Side-chain changes in a minibinder against a bacterial DUF2829 domain-containing protein

The target is a DUF2829 domain-containing protein from bacteria: MGPSDFGSALAYLAQGDRVARAGWNGKGMWLVQASGGNFKIGDRIEGDLLPFIVMKTADDKFVPWLASQTDILATDWRLVN

The starting binder is: SKEFVSPEEFLLYFASRSNAQLKKYAGKLNKPIIDLFGELNQGAEAFMKTGKAEDADRALEALEKLEQ

Backbone model:
């Protein structure tokens, strides 16, 4: 249910949904699109950022995410929550 | 060339522009385009680990090609 290919995952991300690869095996990793403007990075970056995708990592951090070739080709994308 | 003050600024620069390109190419991803996203990701991740200018340049070149 939900996305399986990356194109579908992108559409869900644009709607504000969380997505993850099934292959991440429940390590608490998922992606969400940050709307921008509300993001503060360190003590030097705050303000109107363009939308970007962030990953919640297995150790409960949020990092900007860059799609890898493997992620783009993957067909195991799932909704989270 | 683009100078980055911190790792966070580097990641945000590429993450936001990569996301814009993903939206642009959604529905028309082909192997050359997917390879460019791969090069972008590899170069950016390598730069975060190594600090080598060549890794940042690789990421920037891939991004520039995606942006045409």
């Amino acid at each position: 249910m939900g996305p399986s290919d990356f194109g579908s995952a992108l559409a869900y991300l644009a709607q504000g949904d969380r997505v993850a690869r099934a292959g991440w095996n429940g390590k608490g990793m998922w992606l969400v699109q940050a709307s921008g403007g509300n993001f503060k990075i360190g003590d030097r970056i705050e303000g109107d950022l363009l939308p970007f995708i962030v990953m919640k990592t297995a150790d409960d951090k949020f990092v900007p995410w860059l799609a890898s070739q493997t992620d783009i080709l993957a067909t195991d994308w799932r909704l989270v929550n | 060339s683009k100078e980055f003050v911190s790792p966070e600024e580097f990641l945000l620069y590429f993450a936001s522009r990569s996301n814009a390109q993903l939206k642009k190419y959604a529905g028309k991803l082909n192997k050359p385009i997917i390879d460019l996203f791969g090069e972008l990701n590899q170069g950016a991740e390598a730069f975060m680990k190594t600090g080598k200018a060549e890794d940042a340049d690789r990421a920037l070149e891939a991004l520039e090609k995606l942006e045409q």

All structures and outcomes here are computed predictions, and none is measured in the laboratory.

Q: In the starting binder, the first baseline, Val5 touches target Arg44 and Leu12 sits among target Ile41, Leu49, Phe52 and Pro64. Is the Val5Glu/Leu12Phe variant predicted to bind worse?

A: Yes, worse, so the baseline stands. The variant cannot be placed reliably on the target. Phenylalanine may crowd the hydrophobic patch that receives the binder's first helix, though the new charge in the loop could also matter.

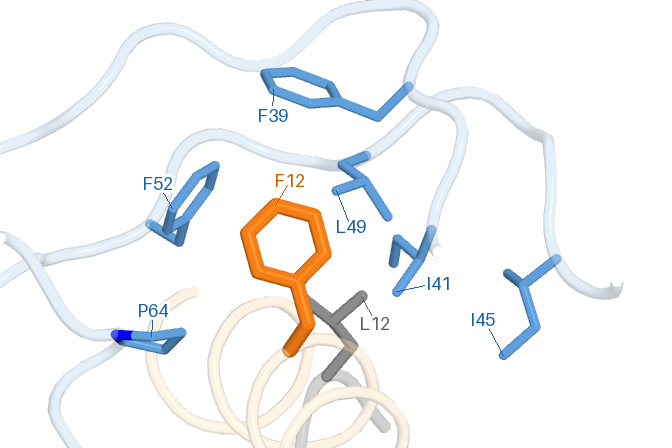
Leu12Phe is shown near target Ile41, Leu49, Phe52 and Pro64, with the old side chain gray, the new one orange and the target's residues blue. Each close-up shows one of several predicted models, with close polar atoms joined by dashes; the text goes by what most predictions agree on, which may be fewer bonds.

Q: Binder Glu8, in the first helix, rests on target Ile41, while Gly38, in the second, grazes target Gln69. Does Glu8Met/Gly38Gln weaken or strengthen the predicted association?

A: It weakens it and is dropped. No dependable arrangement emerges. Position 38 may lack room for glutamine, but neither change is tested alone.

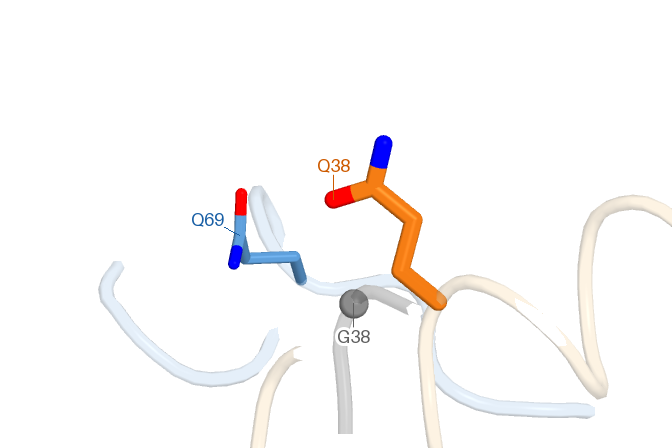
Gly38Gln is shown beside target Gln69.

Q: Binder Leu22, in the first helix, contacts target Phe6, Leu10 and Ala67. Binder Ile34, in the second, contacts target Gln69, Ile72 and Leu73. What is the verdict on Leu22Glu/Ile34Tyr?

A: Detrimental to predicted binding, and the binder's placement becomes uncertain. Burying a carboxylate among hydrophobic groups is a likely cost, and tyrosine's bulk may add to it.

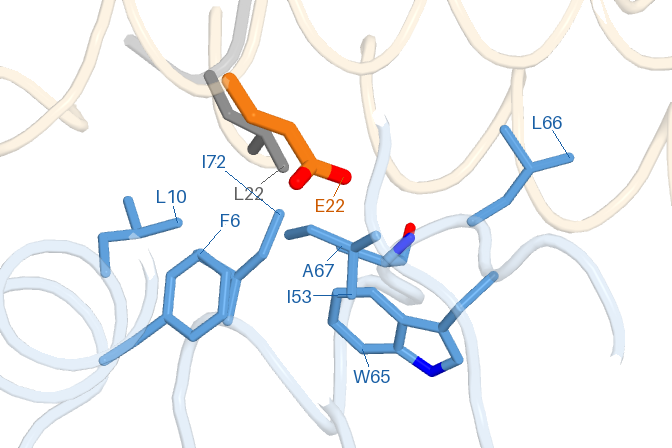
Leu22Glu is overlaid on the baseline's pose near target Phe6, Leu10 and Ala67.

Q: On the binder's second helix, Asn41 lies against target Ala67 and Ser68, and Ala44 just reaches target Leu66. Would Asn41Gln/Ala44Trp be a step backward?

A: Yes, predicted binding worsens, with no trustworthy pose. Both side chains grow, and tryptophan especially may be too large beside this target loop.

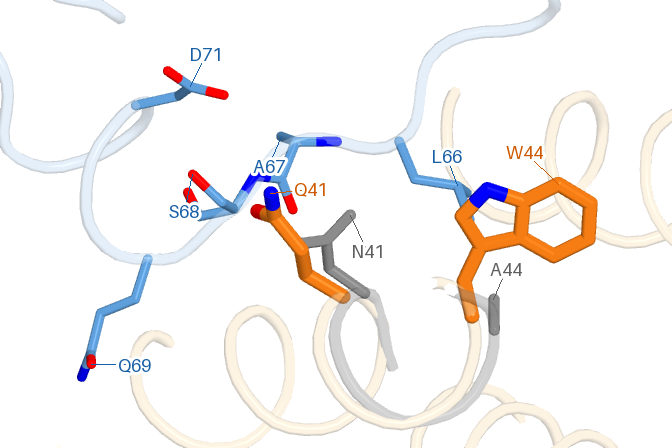
Asn41Gln/Ala44Trp is overlaid on the baseline's pose near target Leu66, Ala67 and Ser68.

Q: Ile34Thr alone alters the binder residue that meets target Gln69, Ile72 and Leu73. Does it leave predicted binding better or worse?

A: Worse, and the docking is unresolved. Threonine keeps isoleucine's branching but is smaller and carries a hydroxyl, which suggests that this target helix needs a fuller nonpolar partner.

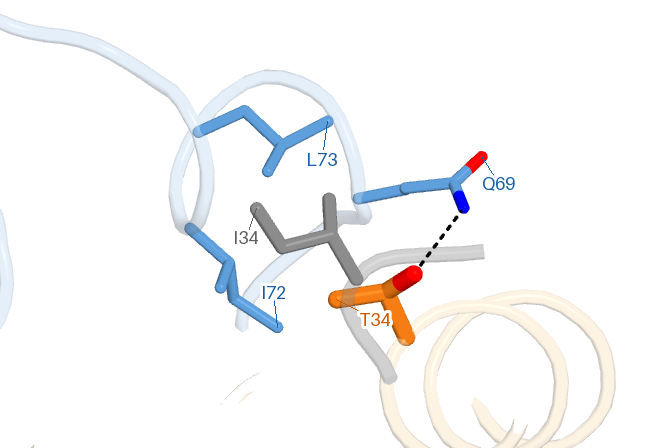
Ile34Thr is shown against target Gln69, Ile72 and Leu73.

Q: Binder Ser6 sits in a loop without lasting target contact. Is Ser6Ala expected to bind worse than the baseline?

A: Yes, worse. The model settles on no reliable complex, and the contacts do not explain why.

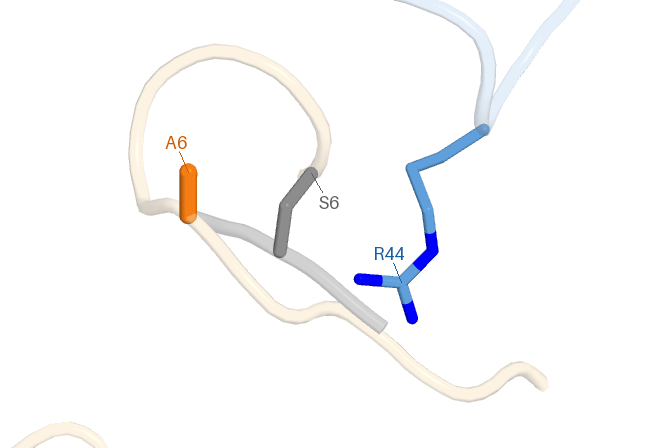
Ser6Ala is shown with target Arg44.

Q: Val5Ile/Gly38Thr enlarges the binder residues that touch target Arg44 and graze target Gln69, respectively. Does the modelled association weaken or strengthen?

A: It weakens, so the starting design remains the baseline. The placement is again doubtful. Threonine's branched side chain may suit the second helix poorly, but its effect cannot be separated from the loop change.

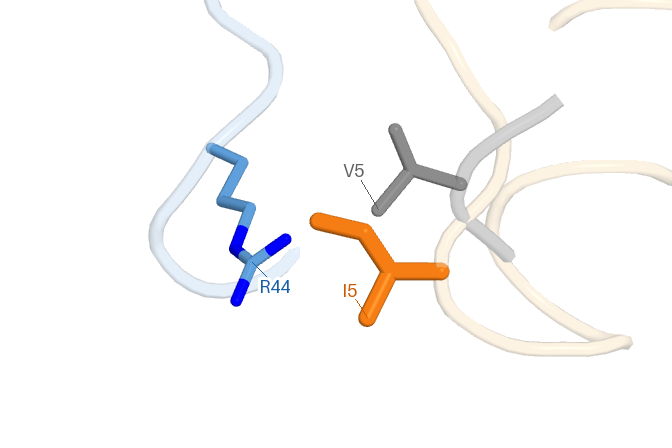
Val5Ile is shown beside target Arg44.

Q: Binder Asn19, in the first helix, hydrogen-bonds to the backbone of target Pro51 and leans on target Phe52 and Ile53. What is the verdict on Asn19Thr?

A: Beneficial to predicted binding, making this the new baseline. Thr19 touches all three residues and hydrogen-bonds to the backbone of target Ile53 instead. Its compact side chain probably suits this strand, offering a hydroxyl to the backbone and a methyl to the nonpolar surroundings.

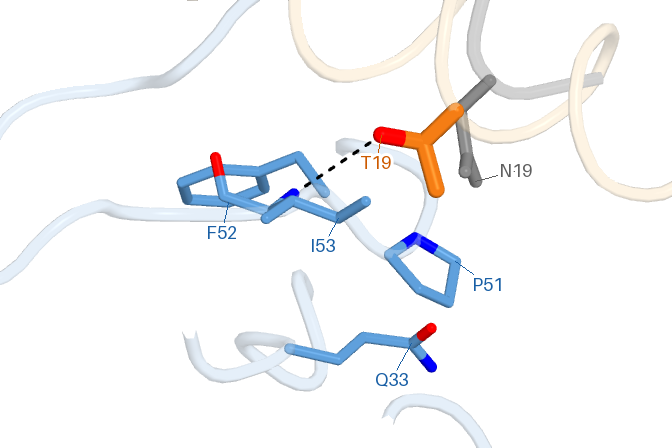
Asn19Thr is shown with target Pro51, Phe52 and Ile53.

Q: Leu29, in the loop between the binder's first two helices, touches target Ile72. Binder Ile34 meets target Gln69, Ile72 and Leu73. Would Leu29Phe/Ile34Leu be a step backward?

A: No, it is a predicted step forward, and both changes are kept. Phe29 reaches target Phe6 as well as Ile72, while Leu34 retains the old partners and adds a backbone hydrogen bond with target Gln69. Elsewhere, binder Leu11 gains target Leu66, and binder Ser16 trades packing against target Leu50 for a hydrogen bond to its backbone. The ring's wider reach plausibly helps, though neither change is isolated.

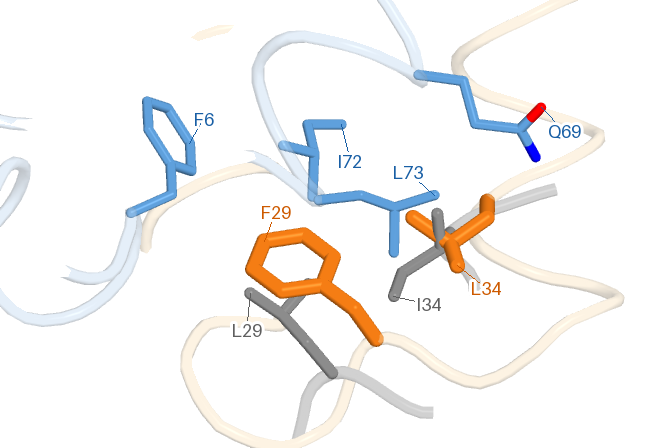
Leu29Phe/Ile34Leu is shown with target Phe6, Gln69, Ile72 and Leu73.

Q: Binder Leu22 now nestles among target Phe6, Leu10, Ala67 and Ile72, and its neighbour Lys23 hydrogen-bonds to target Gln33. Does Leu22Met/Lys23Ser leave predicted binding better or worse?

A: Far worse, and it is discarded. Met22 retains only target Phe6 and Leu10, and Ser23 makes no persistent contact. Serine seems too short to reach the target strand, and methionine may fill the hydrophobic site less completely.

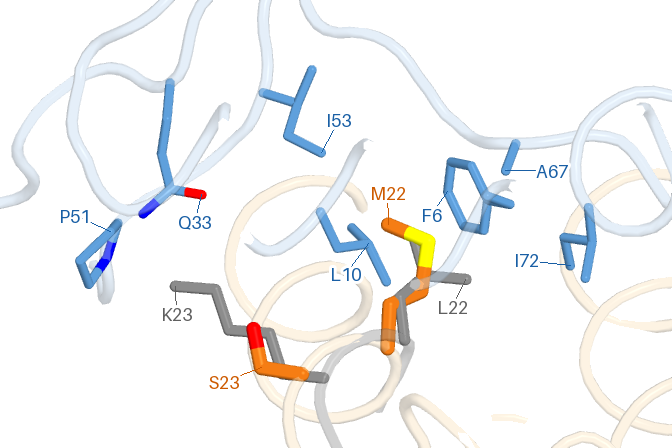
Leu22Met/Lys23Ser is shown with target Phe6, Leu10, Gln33, Ala67 and Ile72.

Q: Binder Leu34 contacts target Gln69, Ile72 and Leu73. Binder Asn41 now hydrogen-bonds to the backbone of target Leu66 and touches Ala67 and Ser68 beside it. Is Leu34Ile/Asn41Lys predicted to bind worse?

A: No, better, and it becomes the baseline. Ile34 keeps the packing without the hydrogen bond to target Gln69. Lys41 lies along target Leu66, Ala67 and Ser68, while binder Phe14 loses its hold on Leu66. Lysine's long hydrocarbon stem may cover this loop better, although the restored isoleucine could contribute.

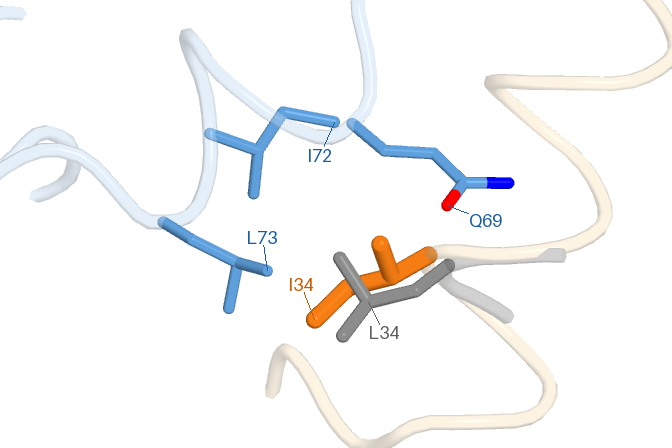
Leu34Ile is shown against target Gln69, Ile72 and Leu73.

Q: In the binder's loops, Lys2 brushes target Arg44, and Phe29 now contacts target Phe6, Leu10 and Ile72. Does Lys2Ile/Phe29Tyr weaken or strengthen the predicted association?

A: It does neither appreciably, so the baseline stays. Ile2 has no regular partner, and Tyr29 keeps target Phe6 and Ile72 but loses Leu10. Either aromatic ring appears to supply the main packing.

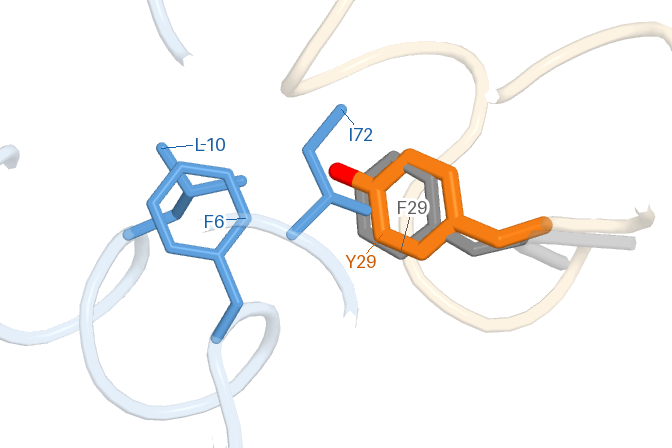
Phe29Tyr is shown with target Phe6, Leu10 and Ile72.

Q: Binder Tyr13, in the first helix, skims target Ile45, and Phe37, in the second, rests on target Ile72. What is the verdict on Tyr13Phe/Phe37Tyr?

A: Strongly detrimental to predicted binding. Phe13 has no consistent contact, Tyr37 still meets target Ile72, and binder Leu22 loses that residue. A hydroxyl at position 37 may disturb the hydrophobic cluster, but these modest shifts do not fully explain so large a drop.

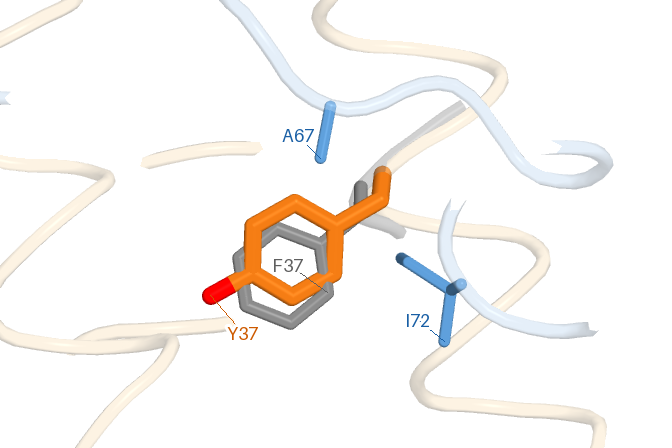
Phe37Tyr is shown near target Ala67 and Ile72.

Q: On the binder's first helix, Leu12 contacts target Leu49, Phe52 and Pro64, while Ser18 scarcely reaches target Leu66. Would Leu12Trp/Ser18Leu be a step backward?

A: Yes, predicted binding worsens greatly. Trp12 keeps target Phe52 and Pro64 and exchanges Leu49 for Ile41 and Val54, while Leu18 settles against target Leu66. Added contact need not mean better fit: the extra bulk may keep the helix from seating well.

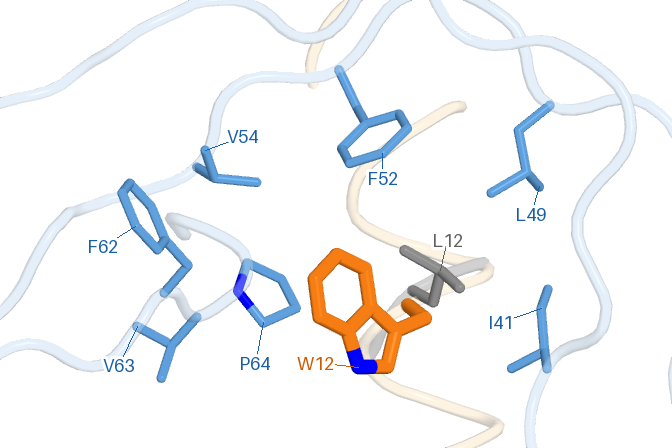
Leu12Trp is shown among target Ile41, Leu49, Phe52, Val54 and Pro64.

Q: On the same helix, Phe14 now only grazes target Leu66, and Ser16 touches target Phe52. Does Phe14Leu/Ser16Arg leave predicted binding better or worse?

A: Better, and both changes carry forward. Leu14 fits against target Leu66. Arg16 lies on target Leu50 and Phe52 and hydrogen-bonds to the Leu50 backbone, making no salt bridge. Leucine's fit and arginine's reach together seem to outweigh binder Leu22's lost contact with target Ile72.

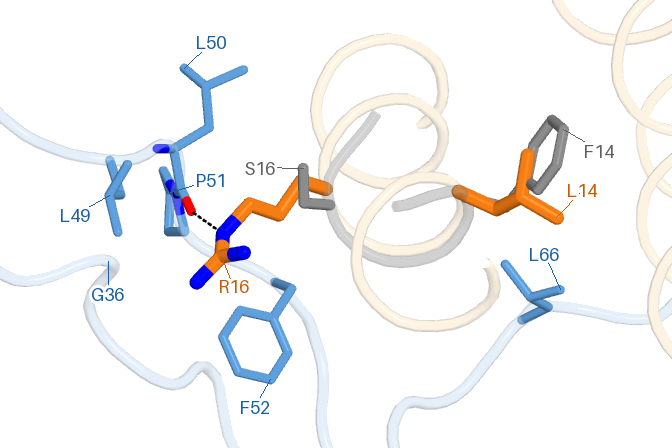
Phe14Leu/Ser16Arg is shown with target Leu50, Phe52 and Leu66.

Q: Binder Leu22 touches target Phe6, Leu10 and Ala67, and binder Gly38 brushes target Gln69. Is Leu22Ile/Gly38Thr expected to bind worse than the baseline?

A: Yes, far worse. Ile22 loses target Ala67, binder Phe29 loses target Leu10, and Thr38 gains nothing. Both new residues branch close to the backbone, which may strain their helices or reshape the packing. Gly38Thr also appears in an earlier losing pair, so Ile22 cannot take all the blame.

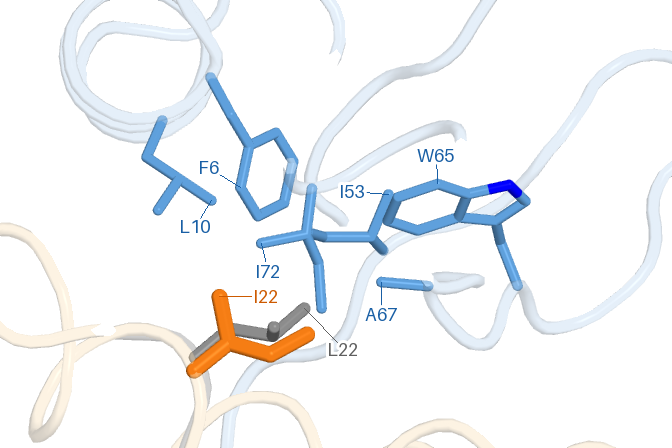
Leu22Ile is shown among target Phe6, Leu10, Ala67 and Ile72.

Q: Binder Gln42, in the second helix, makes only glancing contact with target Gln69. Does Gln42Ser weaken or strengthen the computed association?

A: Neither, as the two are about equal, and the baseline keeps Gln42. Ser42 has no lasting contact, suggesting that this position contributes little.

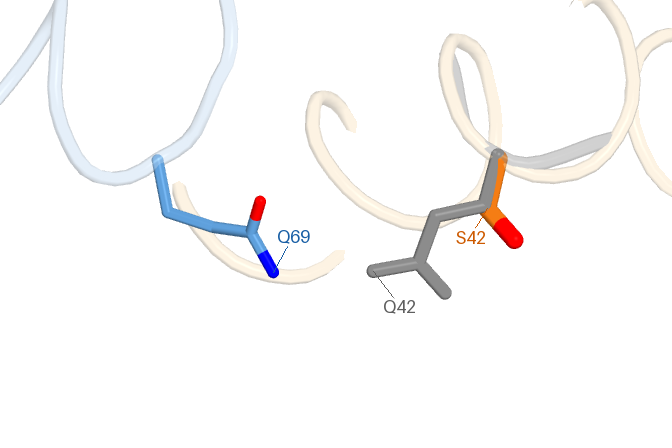
Gln42Ser is shown near target Gln69.

Q: Binder Leu14 covers target Leu66, and binder Ile34 meets target Gln69, Ile72 and Leu73. What is the verdict on Leu14Lys/Ile34Val?

A: Severely detrimental in the prediction, with no credible bound arrangement. One change puts a charge at a hydrophobic contact and the other shortens a nonpolar side chain, so both helices may lose their grip.

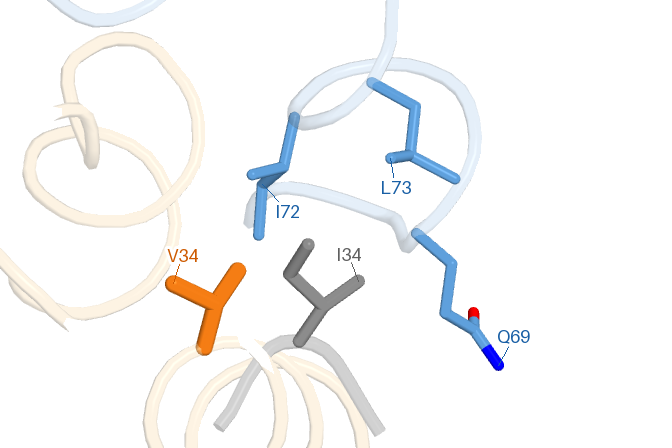
Ile34Val is overlaid on the baseline's pose beside target Gln69, Ile72 and Leu73.

Q: Binder Arg16 engages target Leu50 and Phe52, while binder Ile34 still meets target Gln69, Ile72 and Leu73. Would Arg16Leu/Ile34Tyr be a step backward?

A: Yes, predicted binding worsens. Leu16 contacts target Leu49, Leu50 and Phe52 but loses the hydrogen bond to the Leu50 backbone. Tyr34 keeps the same partners, while binder Phe29 loses target Leu10. The missing bond, crowding by tyrosine, or both could be responsible.

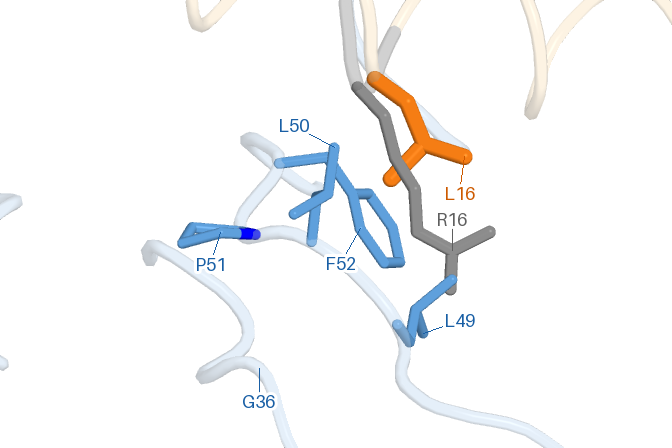
Arg16Leu is shown with target Leu49, Leu50 and Phe52.

The best design overall is the Phe14Leu/Ser16Arg variant, which differs from the start by Phe14Leu/Ser16Arg/Asn19Thr/Leu29Phe/Asn41Lys. It is predicted to bind far better than the start, with a confidently modelled interface. Its sequence is: SKEFVSPEEFLLYLARRSTAQLKKYAGKFNKPIIDLFGELKQGAEAFMKTGKAEDADRALEALEKLEQ

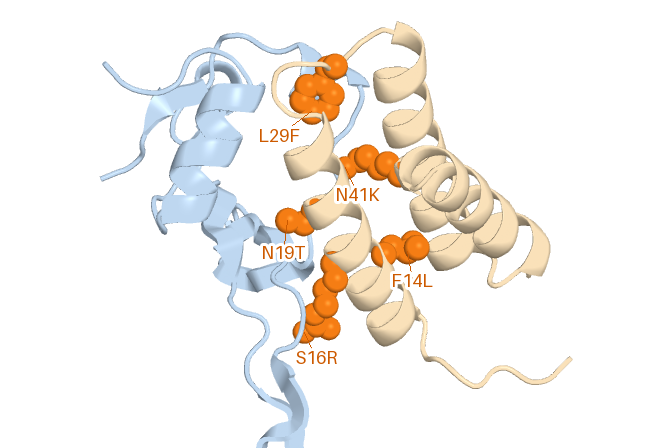
The whole final complex is shown with the target pale blue, the binder pale orange and the side chains that differ from the start as orange spheres.

Against this target, the predictions favor closely sized hydrophobic side chains. Binder Leu11, Leu12 and Leu14 cover target Phe52, Pro64 and Leu66. Binder Leu22, an aromatic ring at 29, isoleucine or perhaps leucine at 34, and Phe37 cover the helical surface formed by target Phe6, Leu10, Ile72 and Leu73.

They also favor polar side chains that pack while hydrogen-bonding to the target's backbone. In the final model, binder Arg16, Thr19 and Lys41 bond to target Leu50, Ile53 and Leu66, respectively, and binder Lys23 adds a bond to target Gln33.

Single changes argue against threonine at binder position 34 and alanine at 6. Paired changes argue, less certainly, against large rings at 12 or 44, tyrosine at 34 or 37, charge at 14, shortening Lys23, and replacing Leu22 or Gly38.